# A nanobody interface on coenzyme PQQ synthesis protein D

## The starting complex

The starting design was a 121-residue nanobody modelled against coenzyme PQQ synthesis protein D from Hydrogenobacter thermophilus. All three of its CDR loops rested on a largely helical surface, where acidic side chains lay beside hydrophobic patches. The structures were computed, and every shift in binding described here was a prediction rather than a measurement.

Target sequence: MIEYEKIPILKKGVVLRETANRKLLLIPEGYIELDDVSWDILRRCDGTKKLGEIIEELKSVYTGDPKIIEEDTLQLLMELKKECLLDFFSS

Starting nanobody: QVQLQESGGGLVQPGGSLRLSCAASGRISSTYVASWFRQAPGKEREFVAVAYGFAGYTFYADSVQGRFTVSRDDAKNTVYLQMNSLKPEDTAVYYCAIRPRSIFRPEYLYWGQGTQVTVSS

Here is the predicted structure of the unmutated complex.
């Protein structure tokens, strides 16, 4: 169960990079090209914000069902956690 | 498991409009990514539009930008394609496709059977 009071952070060696209008997630094995929404979510995971704060920011930026915005965000972050590219820390 | 059914195709005059629907049955995540593709006779299937779980993030092929609008009604598990200012080159079989919200393996898992759109006088 994910706690909204925890702080999501990309792990060491996992870096966001923008070049030539491409948004990339650099990982030890190579890179993954990101869509704009995934980029926007992950750039907020810089170690300074709780998960709950990130979700509220996204709800204020995007015009959609707040439950779907939250579910999409969680699914992305949990996918990265499962692959050992992101983790959650207590503040 | 998930079945997709397109509807709303038909014959329409140039400059006309059609609204395609793609109804999903079965259990699907609200975060899935839905797209429209089309294939004209003798041509490769081409991307038309995509809708993410966030309303307001949509993307269109250059050939339809400004004329087509993709949307989702999550209460009905239905994706729509509003097609305005139709041209003869829009004639094709239109397919709805769904893939999971994943950045590692974004393969479309479910495809509809297609609906014919014909733009002719």

Residues are numbered sequentially along each chain, not by an antibody scheme. In CDR1, S30 and T31 hydrogen-bonded to target E71 and Q75. In CDR2, Y52 met target D35, while F54 and Y57 lay against target V37 and its surroundings. CDR3 placed R101 between target D35 and D72, S102 beside target E79, and I103 and F104 on a hydrophobic patch around target I32 and L80.

Each step made one or more changes to the template, the best design up to that point, and was compared with it.

## CDR3 and the acidic centre

Step 1 combined Y57L+R101N+I103L. Y57 had rested on target D36 and V37, and I103 on target I32, L34, L76 and L80. R101 had formed salt bridges with target D35 and D72 and hydrogen bonds with S38 and Q75. Predicted binding was weaker, and the starting design remained the template. The variant could not be placed reliably on the target. Loss of the positive charge was a plausible cause, although either leucine might have contributed.

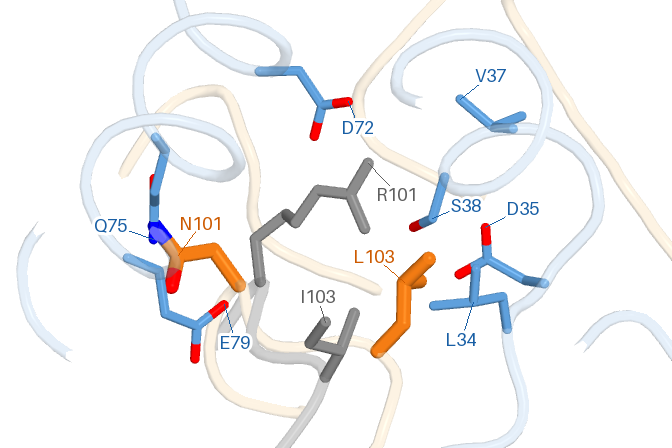
I103L and R101N are overlaid on the earlier pose near target L34, D35, D72 and E79, with old side chains gray, new ones orange and target residues blue. The close-ups each come from a single predicted structure, whose polar contacts are dashed; a bond that most other predictions lack is treated as absent in the text.

Step 2 made R101S alone, replacing the arginine that bridged target D35 and D72. The result was a predicted loss, and the template stood. Again no dependable pose emerged. Serine is short and neutral, so it presumably could neither reach the carboxylates nor offset their charge.

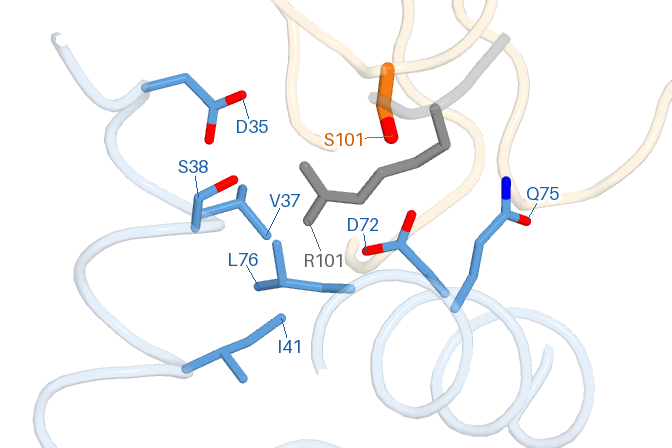
R101S is overlaid on the earlier pose among target D35, S38, D72 and Q75.

## CDR1 and neighbouring contacts

Step 3 introduced V33I at a CDR1 position with no persistent target contact. Predicted affinity was higher, and the variant became the template. I33 did not engage the target either, so the contacts offered no explanation. The extra methylene may have improved packing within the nanobody.

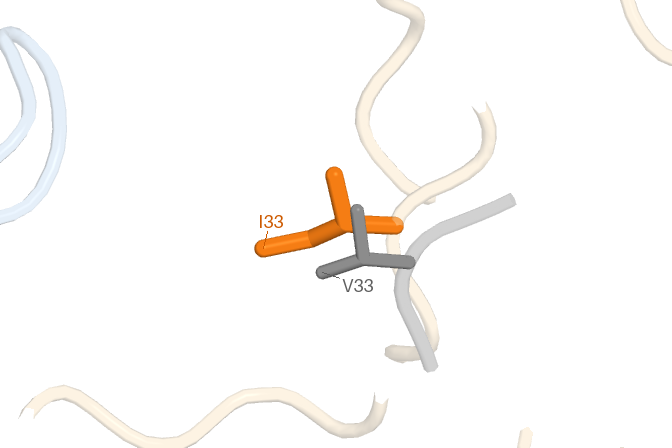
V33I is shown with no target residue near enough to be drawn.

Step 4 paired S30A+F104S. S30 had touched target I68 and hydrogen-bonded to E71, while F104 had covered target I32, E79, L80, E83 and L85. The modelled interaction became much weaker, and neither change was kept. No binding mode was well defined. Replacing a broad aromatic ring with serine probably left the hydrophobic patch uncovered, though the effect of removing the S30 hydroxyl was not separated from it.

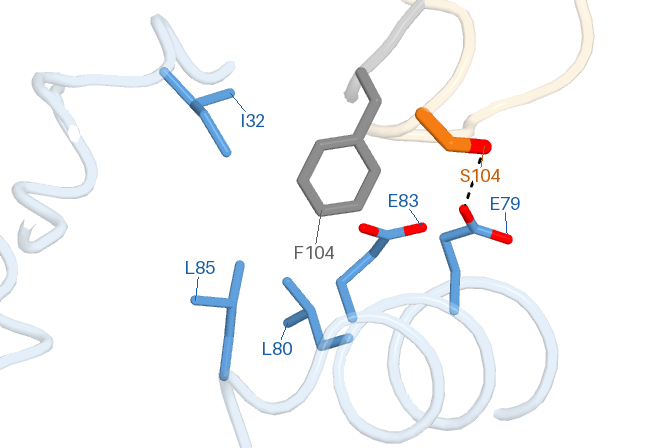
F104S is shown beside target I32, E79, L80, E83 and L85.

In step 5, S30V+F54Y altered the serine bonded to target E71 and the CDR2 ring lying on target V37, Y62, I69 and D72. Predicted binding was essentially unchanged, so the template was retained. V30 still touched target I68 but had no hydrogen bond to E71. Y54 hydrogen-bonded to target D72 and met I68, while losing V37. Either these differences offset one another or each mattered little.

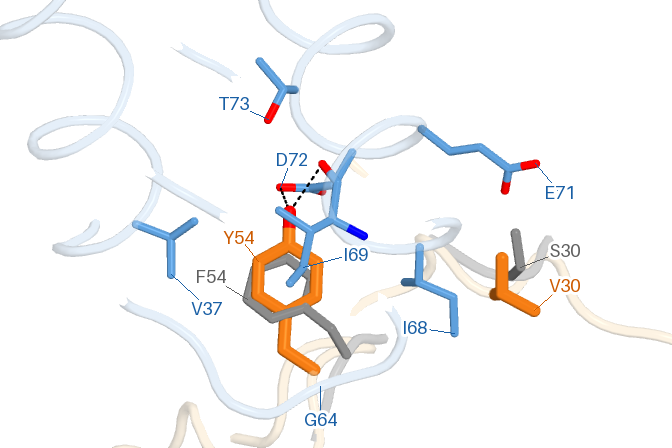
F54Y and S30V are shown near target V37, I68, I69, E71 and D72.

## Polar contacts along the target helices

Step 6 applied Y57P+S102L. In this template, Y57 hydrogen-bonded to target D36 and leaned on V37 and Y62, and S102 hydrogen-bonded to target E79. A large predicted loss followed, and the pair was discarded. The pose was too uncertain to assign contacts. Neither new side chain can donate a hydrogen bond, and proline also restricts the backbone, so either change could have been responsible.

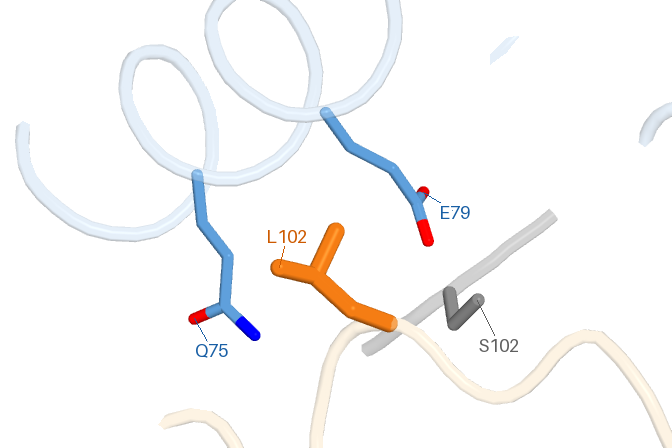
S102L is overlaid on the earlier pose beside target Q75 and E79.

Step 7 joined T31D+R101N. T31 had lain against target E71 and D72 and hydrogen-bonded to Q75, and R101 still paired with target D35 and D72. The variant was far inferior by the score and was dropped. It had no reliable placement on the target. Adding a carboxylate while removing a cation likely created repulsion against this acidic surface.

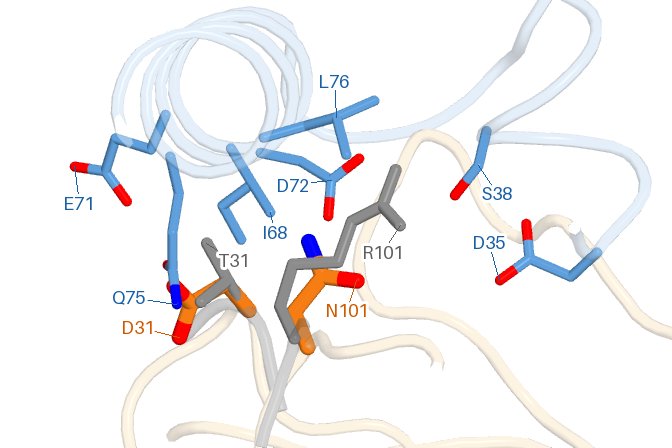
R101N and T31D are overlaid on the earlier pose near target D35, E71, D72 and Q75.

## CDR2 and the interface rim

Step 8 made G56D+P100E. G56 had only grazed target T63, and P100 in CDR3 had no lasting target contact. This gave a predicted gain, and both changes entered the template. D56 remained marginal to target T63, E100 made no stable contact, and R101 lost its packing against target Q75. These contacts did not account for the gain. Acidic residues were apparently tolerated at these peripheral positions, and an altered loop conformation was one possible benefit.

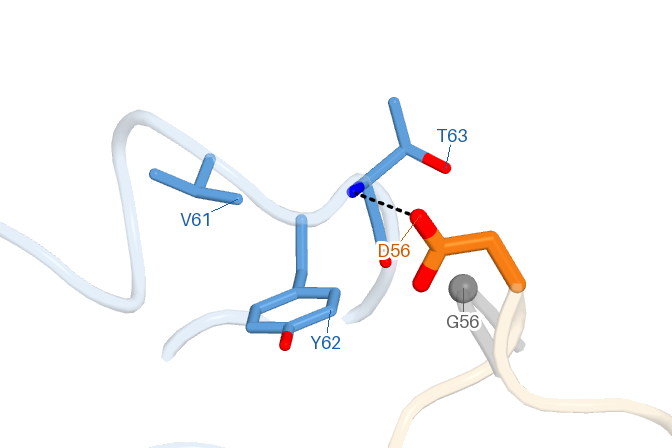
G56D is shown next to target V61, Y62 and T63.

Step 9 tested G53L, at a glycine just within reach of target I68. Predicted affinity was far lower, leaving the step 8 template in place. The complex did not settle into a trustworthy pose. The position may have lacked room for a side chain, or the loop may have needed backbone angles that only glycine adopts readily.

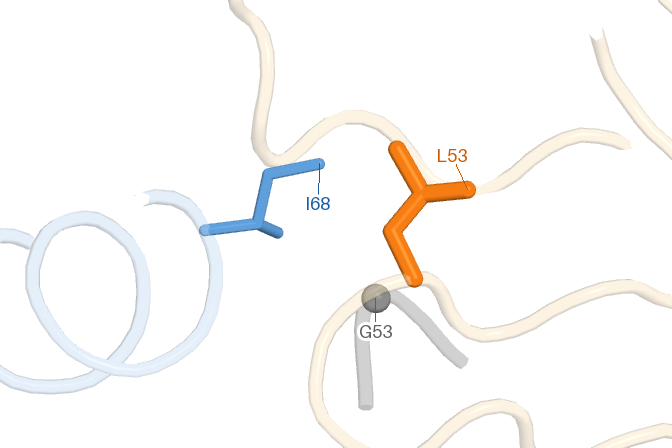
G53L is shown with target I68.

Step 10 brought together Y52R+D56A+F59R. Y52 had rested on target D35 and V37, D56 had skimmed target T63, and F59 had lain against target D36. The modelled interaction grew stronger, and all three changes were carried forward. R52 formed salt bridges with target D35 and D72 while still touching V37, and R101 gained a hydrogen bond to the target D72 backbone. A56 had no regular contact, and R59 only brushed target D36. The new salt bridges offered the most direct explanation, but all three changes made the binder more positive, and none was tested alone.

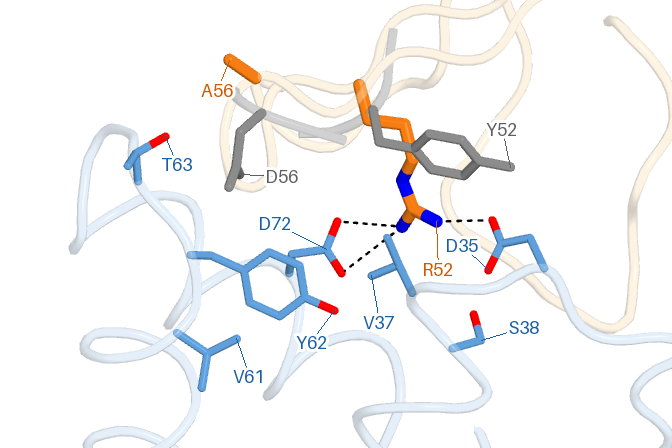
Y52R and D56A are shown with target D35, V37, Y62, T63 and D72.

Step 11 was A55G, which removed a methyl group that had sat against target Y62. Predicted binding was much weaker, and the step 10 template was kept. G55 held no consistent contact with the target. Lost packing or a looser loop may have played a part in this sequence, although the size of the drop was hard to explain from so small a contact.

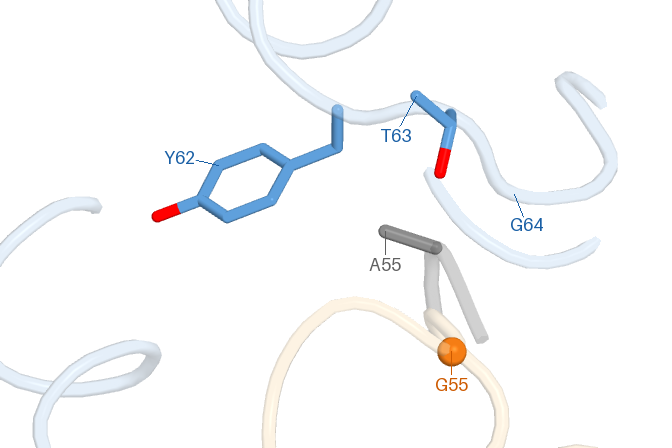
A55G is shown near target Y62, T63 and G64.

## The CDR2 and CDR3 faces

Step 12 combined G53N+S102D+I103V. G53 had been at the edge of target I68, and S102 had bonded to target E79. I103 had covered target I32, L34, L76 and L80, with a backbone hydrogen bond to E79. The predicted loss was large, and the template did not change. No credible pose was obtained. Asparagine could have crowded the CDR2 turn, aspartate could have repelled target E79, and valine could have underfilled the hydrophobic patch; their shares could not be resolved.

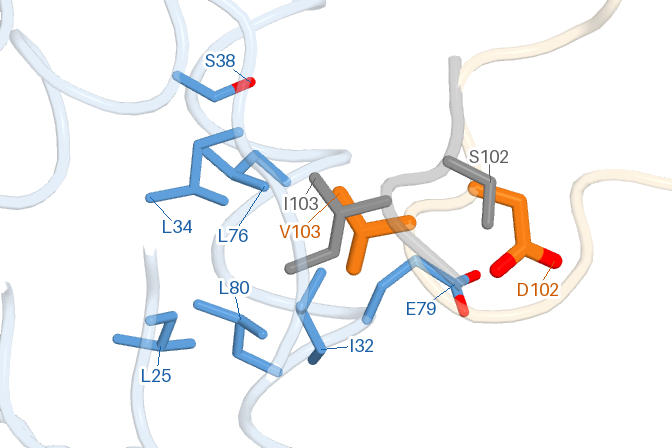
I103V and S102D are shown near target I32, L34, L76, E79 and L80.

In step 13, R52Y+R59F restored two starting residues while keeping A56. R52 had bridged target D35 and D72, and R59 had lightly met target D36. Predicted affinity was lower, so both arginines stayed. Y52 touched only target D35, F59 made no sustained contact, and R101 lost its bond to the target D72 backbone. The comparison supported a contribution from the arginines as a pair, without distinguishing between them.

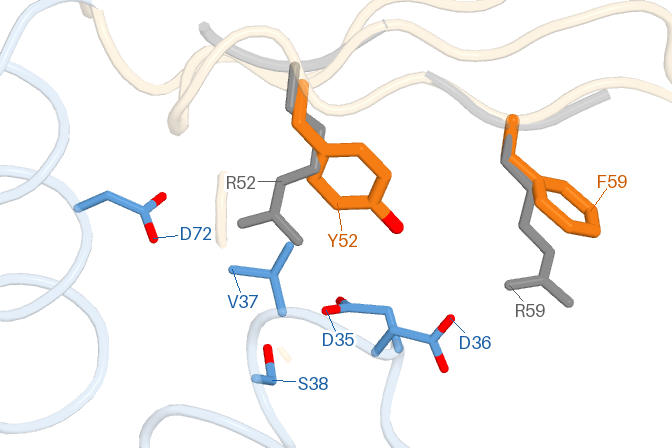
R52Y and R59F are shown near target D35, D36, V37 and D72.

Step 14 introduced R52H+S102R, replacing the arginine paired with target D35 and D72 and the serine bonded to target E79. The modelled interaction weakened sharply, and the variant was set aside. H52 lay on target D35 and V37 without salt bridges, and R102 merely grazed target Q75. R101 picked up contact with target V37 and a salt bridge to D35, which the template no longer had at that position. Meanwhile, S30 lost target I68 and E71, and T31 lost E71. This pattern suggested a shifted binder, and showed that an added arginine need not find a nearby acid.

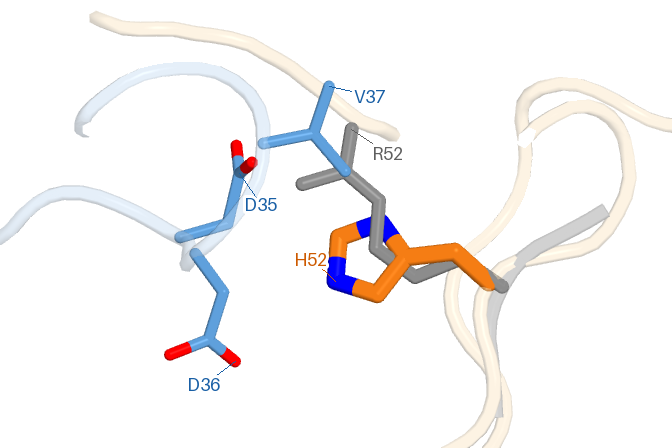
R52H is shown near target D35, D36 and V37, with the earlier binder overlaid on the new pose.

Step 15 paired A55G+L109A. A55 had touched target Y62, whereas L109 in CDR3 had no stable target contact. The variant was superior by the score and became the template. The G55 backbone hydrogen-bonded to target T63, F54 gained contact with target L58, and A109 stayed off the target. Since A55G alone had brought a large predicted loss on the same template, L109A made the difference in the glycine background. It may have acted indirectly, letting CDR2 seat more closely, but it was never tested with A55 present.

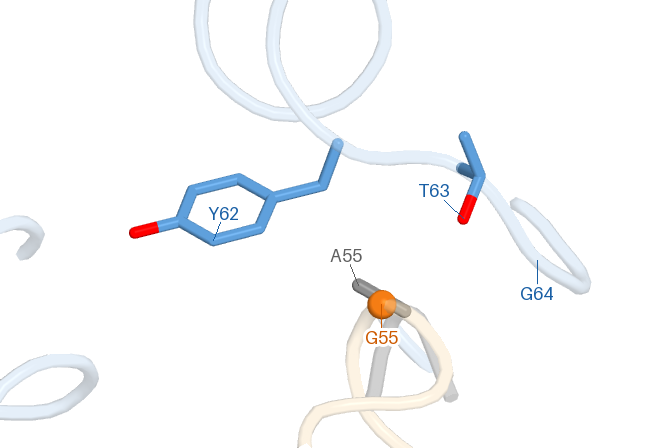
A55G is shown beside target Y62, T63 and G64.

Step 16 made S30D+F54N+F104R. S30 had bonded to target E71, and F54 had nestled among target V37, I41, L58, Y62, I69 and D72. F104 had spanned target I32, E79, L80, E83 and L85. Predicted binding was far weaker, and the changes were rejected. The pose became indeterminate. Both aromatic rings had given way to polar groups and an acid had been placed by target E71, any of which could have disturbed the interface.

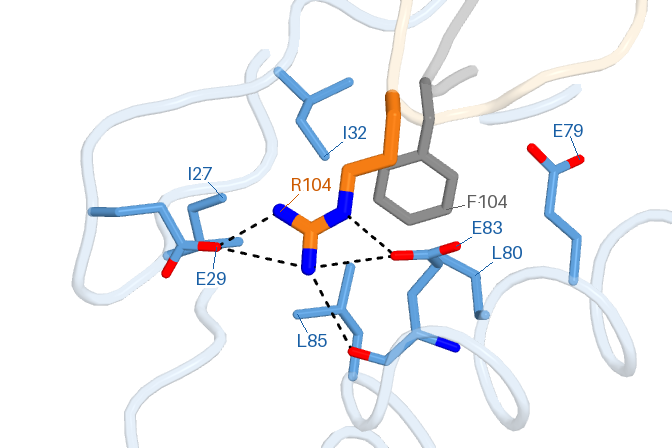
F104R is shown near target I32, E79, L80, E83 and L85.

## The resulting complex

The best design overall came from step 15 and carried V33I+Y52R+A55G+G56A+F59R+P100E+L109A relative to the start. Its predicted binding was far stronger than that of the starting design, and its interface was modelled with confidence.

Final nanobody: QVQLQESGGGLVQPGGSLRLSCAASGRISSTYIASWFRQAPGKEREFVAVARGFGAYTRYADSVQGRFTVSRDDAKNTVYLQMNSLKPEDTAVYYCAIRERSIFRPEYAYWGQGTQVTVSS

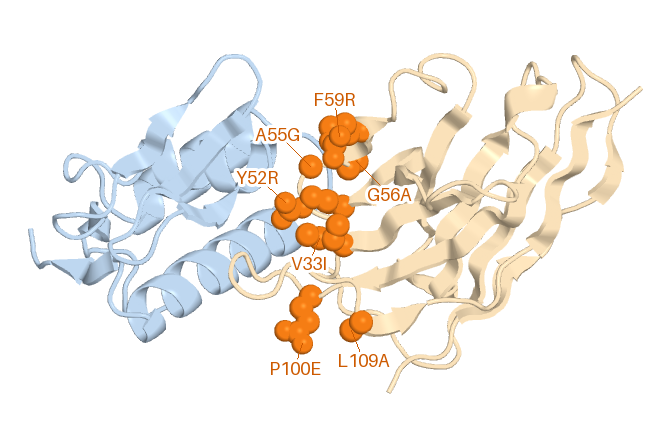
The whole final complex is shown with the target pale blue, the binder pale orange and side chains that differ from the start as orange spheres.

## What the predictions favored on this target

The predictions favored long cationic side chains at the acidic centre. Binder R52 paired with target D35 and D72, while R101 paired with target D72 and hydrogen-bonded to S38 and Q75. Every variant that replaced either arginine had lower predicted affinity, with R101S giving the cleanest evidence.

They also favored hydrophobic cover on either side. Binder F54 occupied the patch around target V37, L58, Y62 and I69, where tyrosine was tolerated alongside S30V. Binder I103 and F104 covered the patch around target I32, L76, L80 and L85. The support for these residues came from their contacts and from combined changes.

Hydroxyl-bearing residues suited the polar edges: binder S30, T31, Y57 and S102 met target E71, Q75, D36 and E79, respectively, although the S30 bond appeared dispensable alongside F54Y. Glycine was preferred at binder position 53, and was favored at 55 only together with A109. Positions off the interface, such as 33 and 109, also influenced the predictions.

The predictions argued against shortening or neutralizing the central arginines, adding a side chain at position 53, replacing the hydrophobic anchors with polar residues, and placing acids at binder positions 30, 31 or 102, which faced target carboxylates.